# A nanobody interface on a NusA-like factor

The target is a NusA-like transcription termination signal-binding factor from Candidatus Pacearchaeota, possibly one domain of it. All structures and binding effects described here are computed, not measured.

Target sequence: MVRVIDQVLMRYLNLFGKISRVDVKDCFIFNNKIVFAVPRNKLSLAVGENGRNVRKASDLLPRKVKVIALPRDESEAKWFLLSITHPTEFKNLEITGDEMIITTTGMKNKAELMGRNKARMKELQSVVKQYFNKGLRII

Starting nanobody, numbered sequentially along the chain: EVQLVESGGGLVQAGGSLRLSCVASGITIELFVMAWYRQPPGNERDWVATIEGTTPRYADSVKGRFTVSRDNAKNTLYLQMNSLEPEDTATYYCWDMNNMIWGQGTLVTVSS

Backbone model:
């Protein structure tokens, strides 16, 4: 998978790496937040004492910052996606050969996950493709 | 090592109450989004409640009956469950959303 990181996102990634002193593995936008993905064993260090690193990054960057753990493998896909979509929940994730399928709790939940003009769905599709090399549908 | 340990489950009659605890070690839960999930027999894990900072959120099925809270001094997450119904029977799990770490679960059985 070609991983062309936006020049702006690369700058965000490098800045948070300097602030946190952690090897930040990935950076993307979801729901108007900058999401940093770090190794699980480094997440407390990345956030910093009393959240100081997240607050400093949020003061310097144009969006709120979220820090999440990298998934170990595809078996953690549901929980990884939930960490990204929070505070929006979903009922289940089914994994097929070339697709992941999110099952929602109803039309209101589905609309929330999709976002206006499917913006949140498109962002989530990009993450699923990048991390798992699969498509994504929301039902 | 990071560990979440649930306790407080048991057998209770419908209409009763239980308080679940999740004690964390190796992380400071105050900094993270913490959640309770439950797994009814033969089913998948369902979301129950989440707390971020001081802001709780609840599944519709438990709203008004359950209260999530935490005691940062004890590094412990709580779930106060009132007006329990047989449909609340499940293994209850503590989850740290940011670290993606689960506890081992505590069984709650609500008899009719």

The nanobody's CDR1 rests on target Leu43 and Asn50, while CDR2 reaches the loop carrying target His86 and Pro87. CDR3 hydrogen-bonds to the target strand at Val67 and Ala69 and, with framework Tyr37 and Trp102, packs against the helix bearing target Trp79. This design is the initial lead. Mutations always refer to the binder.

## Contacts across the three loops

The first candidate combines p.Phe32Leu, p.Arg57Gln and p.Asn98Thr. Phe32 and Asn98 touch target Leu43, Asn98 also bonds to the target strand, and Arg57 holds target Pro87. Predicted binding is much weaker. No reliable pose emerges, and the loss cannot be assigned to any one mutation.

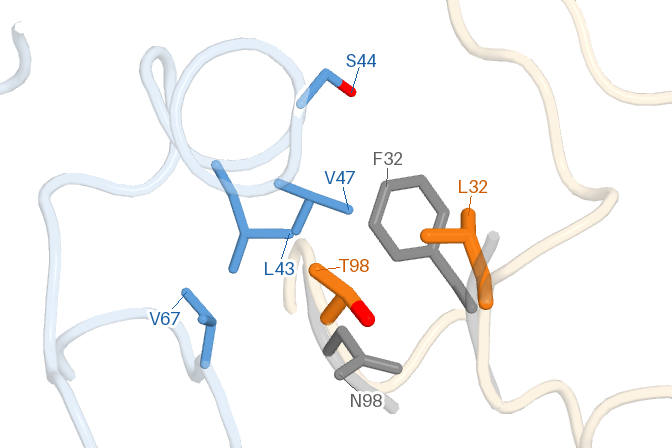
Mutations p.Asn98Thr and p.Phe32Leu overlaid on the lead's pose near target Leu43 and Val67, with old side chains gray, new ones orange and target residues blue. The close-ups each come from a single predicted structure, whose polar contacts are dashed; a bond that most other predictions lack is treated as absent in the text.

Next, p.Phe32His, p.Val33Pro and p.Met100Thr replace residues lying against target Leu43, His86 and the Trp79/Phe80 patch, respectively. The calculation strongly disfavors the set. It finds no convincing placement, perhaps because several hydrophobic contacts are disturbed together.

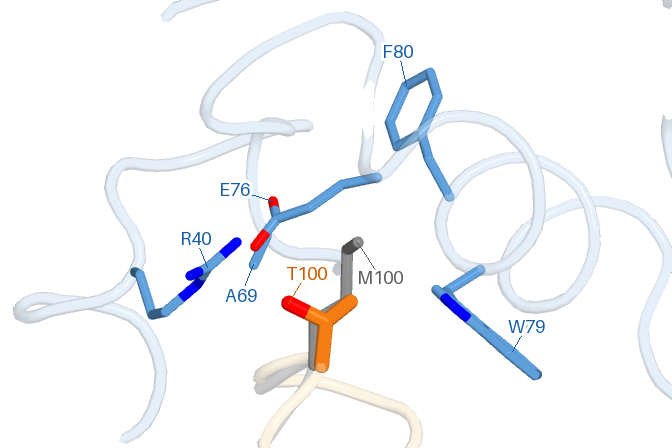
Mutation p.Met100Thr overlaid on the lead's pose beside target Ala69, Trp79 and Phe80.

Another candidate carries p.Arg57Tyr, p.Met97His and p.Asn99Gly. The original residues contact target Pro87, Ser83/His86 and Arg40/Leu43, in that order. The combination is predicted to be very damaging. Its binding mode is unresolved, leaving the individual effects unknown.

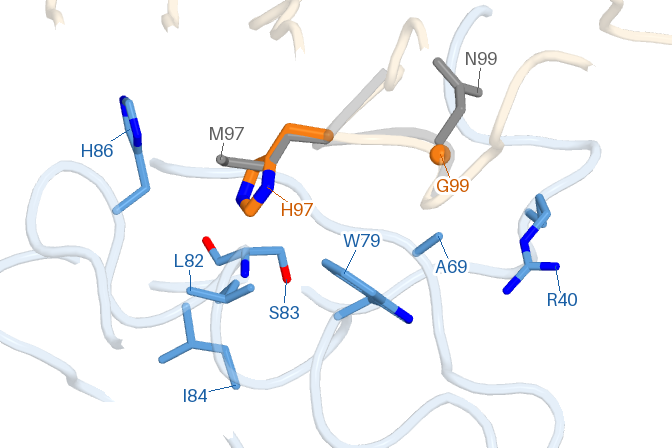
Mutations p.Met97His and p.Asn99Gly overlaid on the lead's pose near target Arg40, Ser83 and His86.

In CDR1, p.Leu31Lys puts a positive charge where leucine packs against target Asn50. This alone is predicted to weaken binding sharply. No dependable pose is available, but repulsion from nearby target Arg52 is one possible cause.

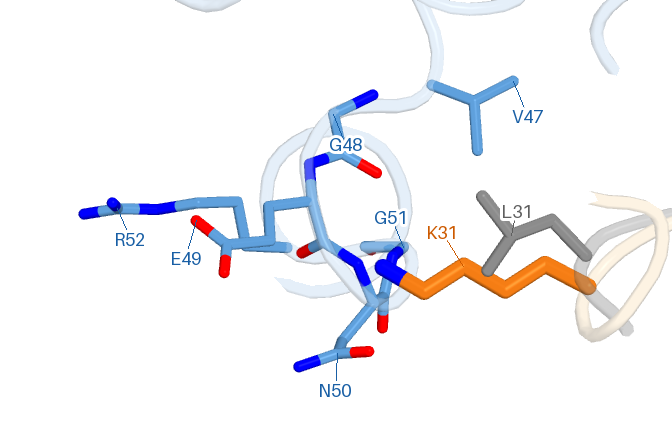
Mutation p.Leu31Lys overlaid on the lead's pose beside target Asn50, Gly51 and Arg52.

## CDR3 beside target Arg40

Asn99 touches target Leu43 and bonds to target Arg40 through its own backbone. With p.Asn99Gly alone, predicted binding is stronger, and this candidate becomes the current lead. The backbone bond survives, while binder Ile101 now meets Arg40 and CDR1 gains contacts with target Ser44 and Gly51. Glycine's flexibility may let the loops settle, outweighing the lost contacts with Leu43 here and target Glu76 at Met100.

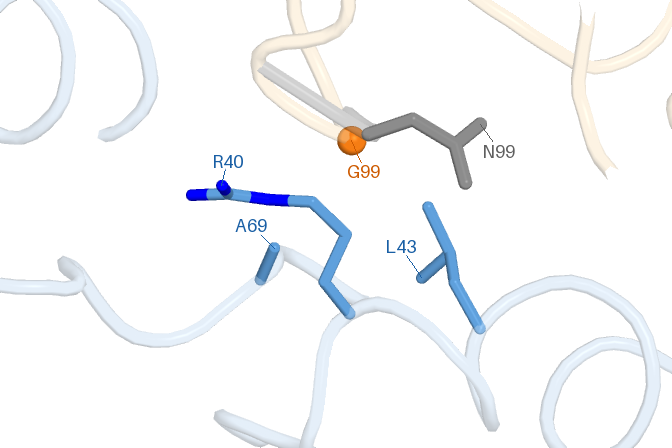
Mutation p.Asn99Gly with target Arg40, Leu43 and Ala69.

The mutation p.Ile101Leu reshapes the side chain that now leans on target Arg40. It is disfavored by the calculation. Leucine makes no persistent target contact, possibly because its branch point lies farther from the backbone.

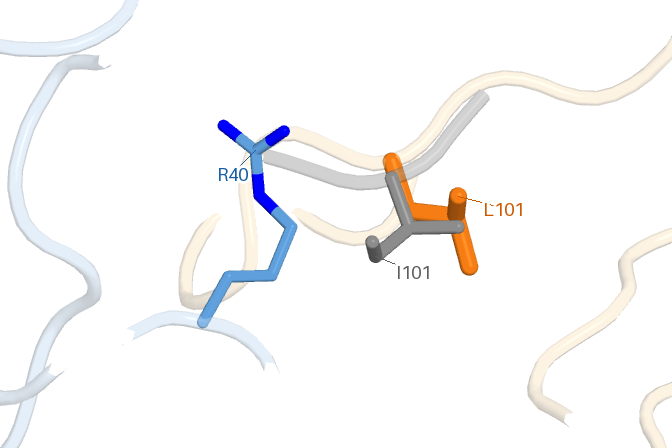
Mutation p.Ile101Leu near target Arg40.

## Around the target's His86 loop and central strand

Binder Val33, which rests against target His86, is changed alone in p.Val33Pro. Predicted binding is far weaker. Proline still touches His86 and CDR2 gains contacts, although Met97 loses target Ser83. These shifts hardly explain the drop; proline may strain the backbone at the end of CDR1.

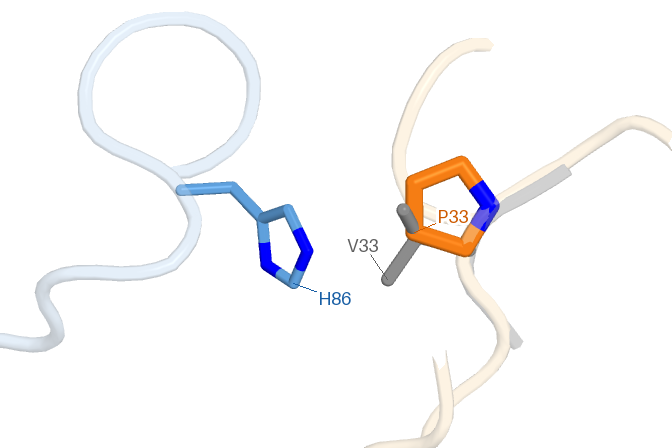
Mutation p.Val33Pro beside target His86.

The next candidate joins p.Arg57Leu, p.Asn98Asp and p.Gly99Ser. In the current lead, Arg57 forms a salt bridge with target Glu89, Asn98 bonds to the backbone of target Val67 and Ala69, and Gly99 bonds to target Arg40. The trio is predicted to weaken binding greatly, and no credible complex results. Leucine cannot form the salt bridge and aspartate lacks asparagine's side-chain hydrogen-bond donor, so either could contribute.

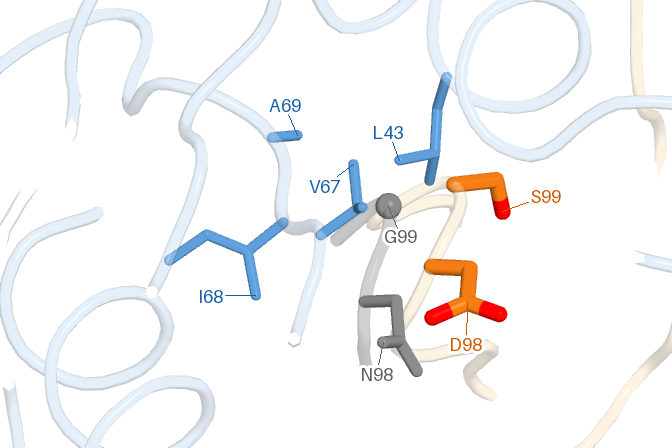
Mutations p.Asn98Asp and p.Gly99Ser overlaid on the lead's pose near target Leu43, Val67 and Ala69.

Mutations p.Leu31Gln, p.Arg57Tyr and p.Asn98His alter the packing on target Asn50 and Gly51, along with the same salt bridge and strand bonds. The calculation heavily disfavors this candidate. Its pose is uncertain, and the three effects cannot be separated.

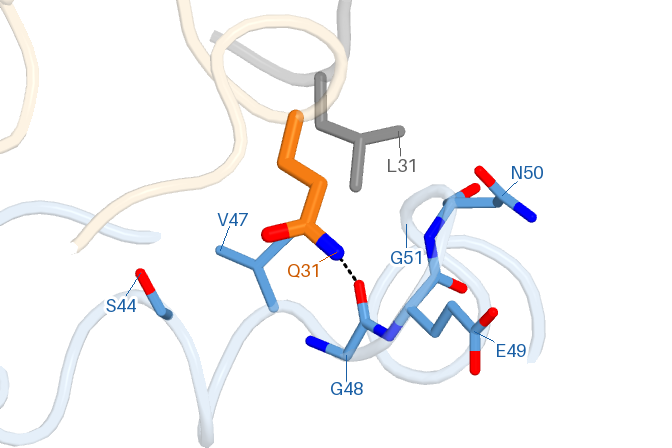
Mutation p.Leu31Gln among target Val47, Asn50 and Gly51.

## CDR1 on the target's Asn50 loop

With p.Leu31Thr, a smaller polar residue replaces the leucine covering target Asn50 and Gly51. Predicted binding is weaker. Threonine keeps Asn50 but loses Gly51, suggesting that it is too short to span the loop.

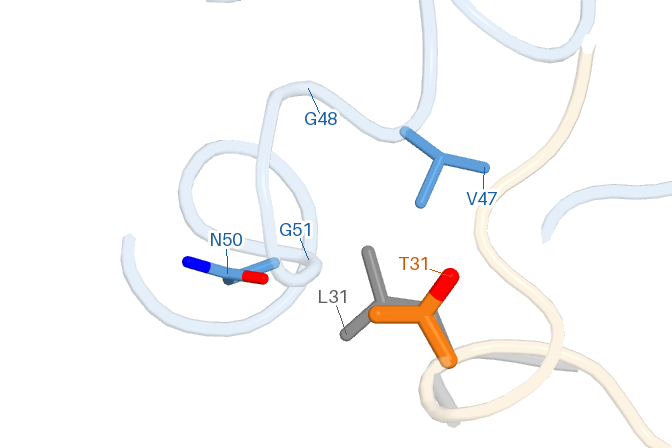
Mutation p.Leu31Thr beside target Asn50 and Gly51.

A further candidate groups p.Thr28Asp, p.Leu31Trp and p.Phe32Tyr. Thr28 has no lasting target contact, Leu31 covers target Asn50 and Gly51, and Phe32 lies on target Leu43 and Val47. The set is predicted to be advantageous and becomes the current lead. Asp28 and Trp31 both hydrogen-bond to Asn50, Trp31 also reaches target Arg55, and Tyr32 preserves the helix packing. A fuller grip on the loop probably helps, though no mutation is isolated.

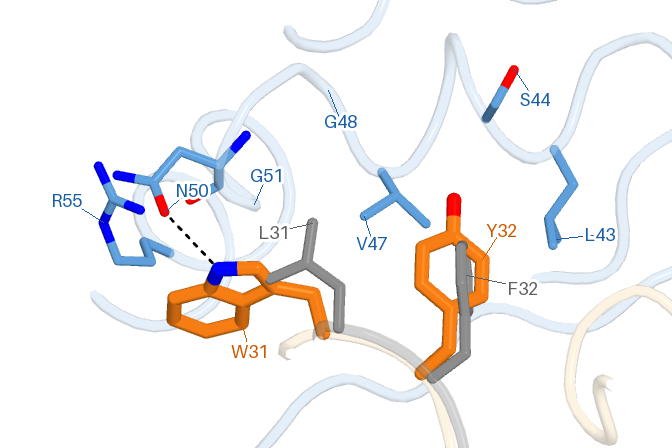
Mutations p.Leu31Trp and p.Phe32Tyr with target Leu43, Val47, Asn50 and Arg55.

Then p.Asp28Gln and p.Trp31Tyr change both residues bonded to target Asn50, while p.Ile101Val shortens the one against target Arg40. Predicted binding is stronger, and all three are carried forward. Gln28 bonds to both the backbone and side chain of Asn50. Tyr31 packs on target Asn50 and Gly51 without tryptophan's hydrogen bonds, and Val101 has no stable contact. Glutamine's added bond may offset these losses.

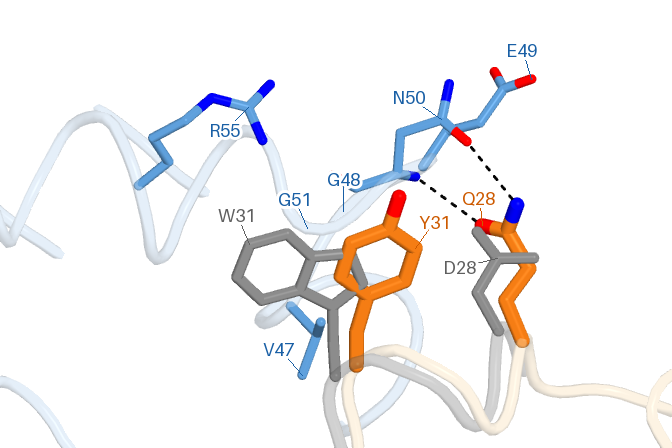
Mutations p.Trp31Tyr and p.Asp28Gln with target Asn50, Gly51 and Arg55.

## The flanks at target His86 and Asn50

In CDR2, p.Glu52Thr removes an acidic side chain that hydrogen-bonds to target His86. The change is predicted to be highly damaging. Yet threonine keeps a bond to His86, and binder Thr50 gains packing there. The contacts do not account for the result, although glutamate's charge or reach may matter.

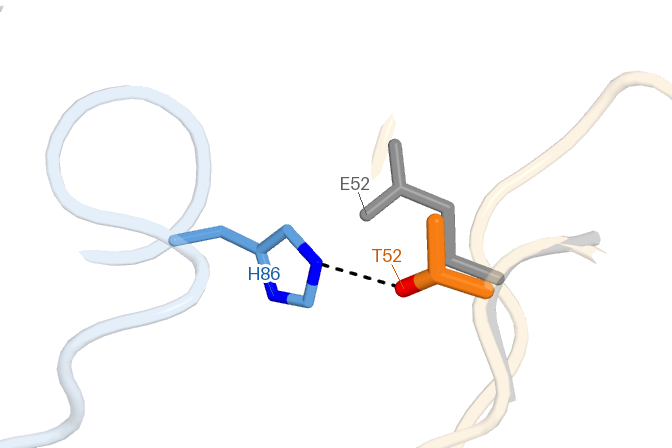
Mutation p.Glu52Thr beside target His86.

The mutation p.Gln28Asp returns aspartate to the position where glutamine bonds to target Asn50. It is predicted to weaken binding. Aspartate only grazes Asn50, which suggests that the longer, neutral amide fits better in this setting.

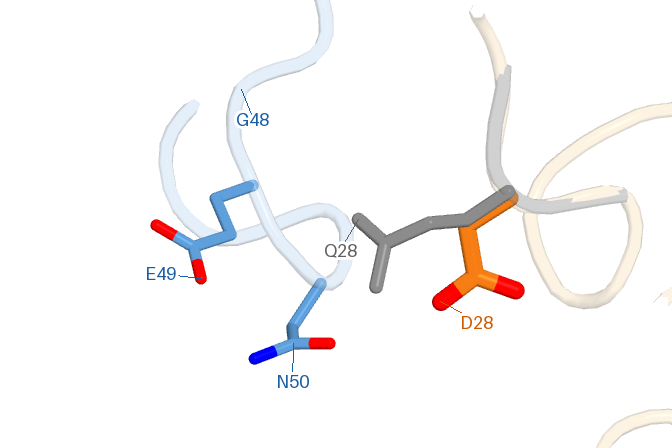
Mutation p.Gln28Asp near target Gly48, Glu49 and Asn50.

## CDR3 against the target helices

Met97 sits against target Ser83 and His86, and p.Met97Ala trims it to a methyl group. The calculation favors this candidate, which becomes the current lead. Alanine scarcely reaches either residue, but His86 now bonds to binder Tyr37 and packs on binder Trp47, giving up its contacts with binder Val33 and Glu52. Tyr31 also gains a bond to the backbone of target Asn50. Removing bulk appears to let His86 nestle against the framework.

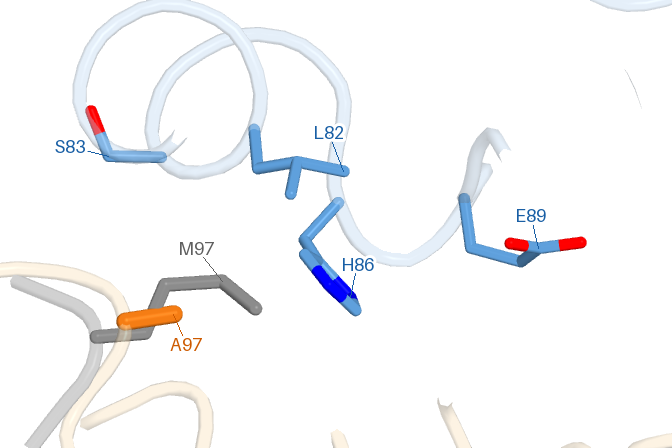
Mutation p.Met97Ala with target Leu82, Ser83 and His86.

Mutations p.Gln28Asn and p.Tyr31Phe change residues bonded to target Asn50, and p.Met100Thr replaces the methionine lying across target Arg40, Ala69, Trp79 and Phe80. Predicted binding is much weaker. Both CDR1 bonds to the Asn50 backbone disappear. Thr100 bonds to Arg40 and still touches Trp79, but loses Ala69 and Phe80. Either set of losses could be responsible.

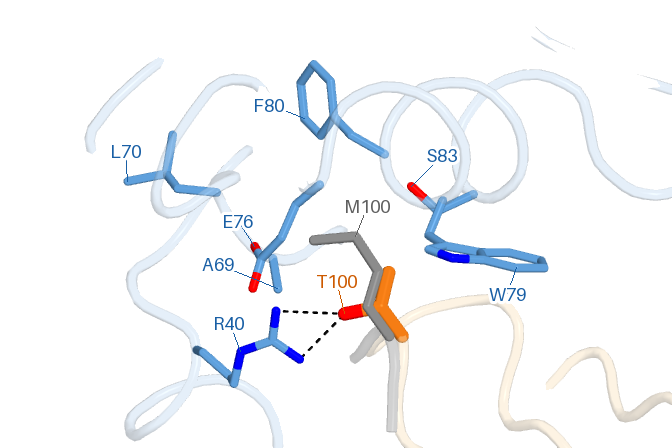
Mutation p.Met100Thr among target Arg40, Ala69, Trp79 and Phe80.

With p.Gly99Tyr, a large ring is added to the residue whose backbone bonds to target Arg40. The calculation disfavors it. The bond persists and tyrosine adds packing on target Arg40 and Leu43, so the cost may lie in loop geometry.

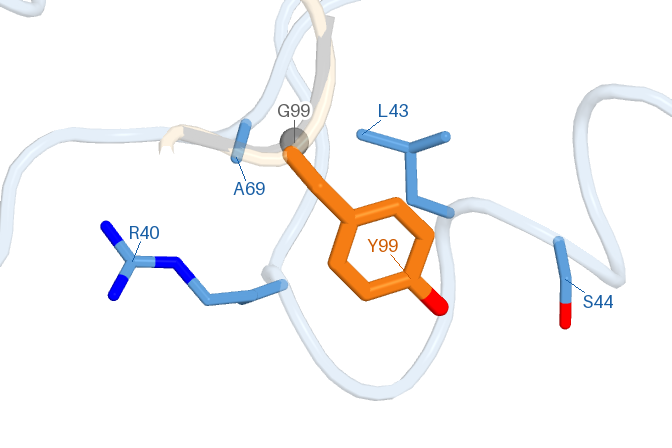
Mutation p.Gly99Tyr with target Arg40, Leu43 and Ser44.

## The resulting interface

The best design overall carries p.Thr28Gln, p.Leu31Tyr, p.Phe32Tyr, p.Met97Ala, p.Asn99Gly and p.Ile101Val. Its predicted binding is much stronger than that of the starting design, and its interface is modelled with confidence.

Final sequence: EVQLVESGGGLVQAGGSLRLSCVASGIQIEYYVMAWYRQPPGNERDWVATIEGTTPRYADSVKGRFTVSRDNAKNTLYLQMNSLEPEDTATYYCWDANGMVWGQGTLVTVSS

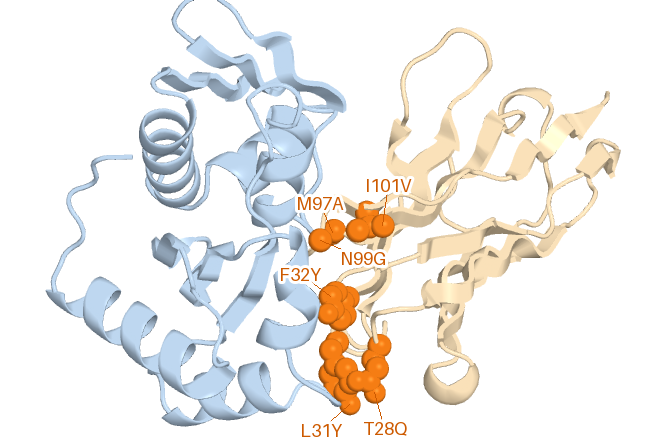
The final complex, with the target pale blue, the binder pale orange and side chains that differ from the start as orange spheres.

At the target's Asn50 loop, the predictions favor a long neutral amide at binder position 28 and an aromatic residue able to hydrogen-bond at 31. Binder Tyr32 covers target Leu43 and Val47. In the center, Asn98 bonds to the target strand, while hydrophobic Met100, Trp95, Tyr37 and Trp102 gather around target Trp79. Binder Glu52 and Arg57 form salt bridges with target Lys33 and Glu112, respectively. Asn98, Met100 and Arg57 are only ever changed alongside other residues, so their individual importance remains an inference.

The predictions also favor small CDR3 residues: alanine at 97, apparently making room for target His86, and glycine at 99, whose backbone holds target Arg40. They disfavor lysine or threonine at binder position 31, proline at 33, threonine at 52, tyrosine at 99, aspartate in place of Gln28 and leucine in place of Ile101.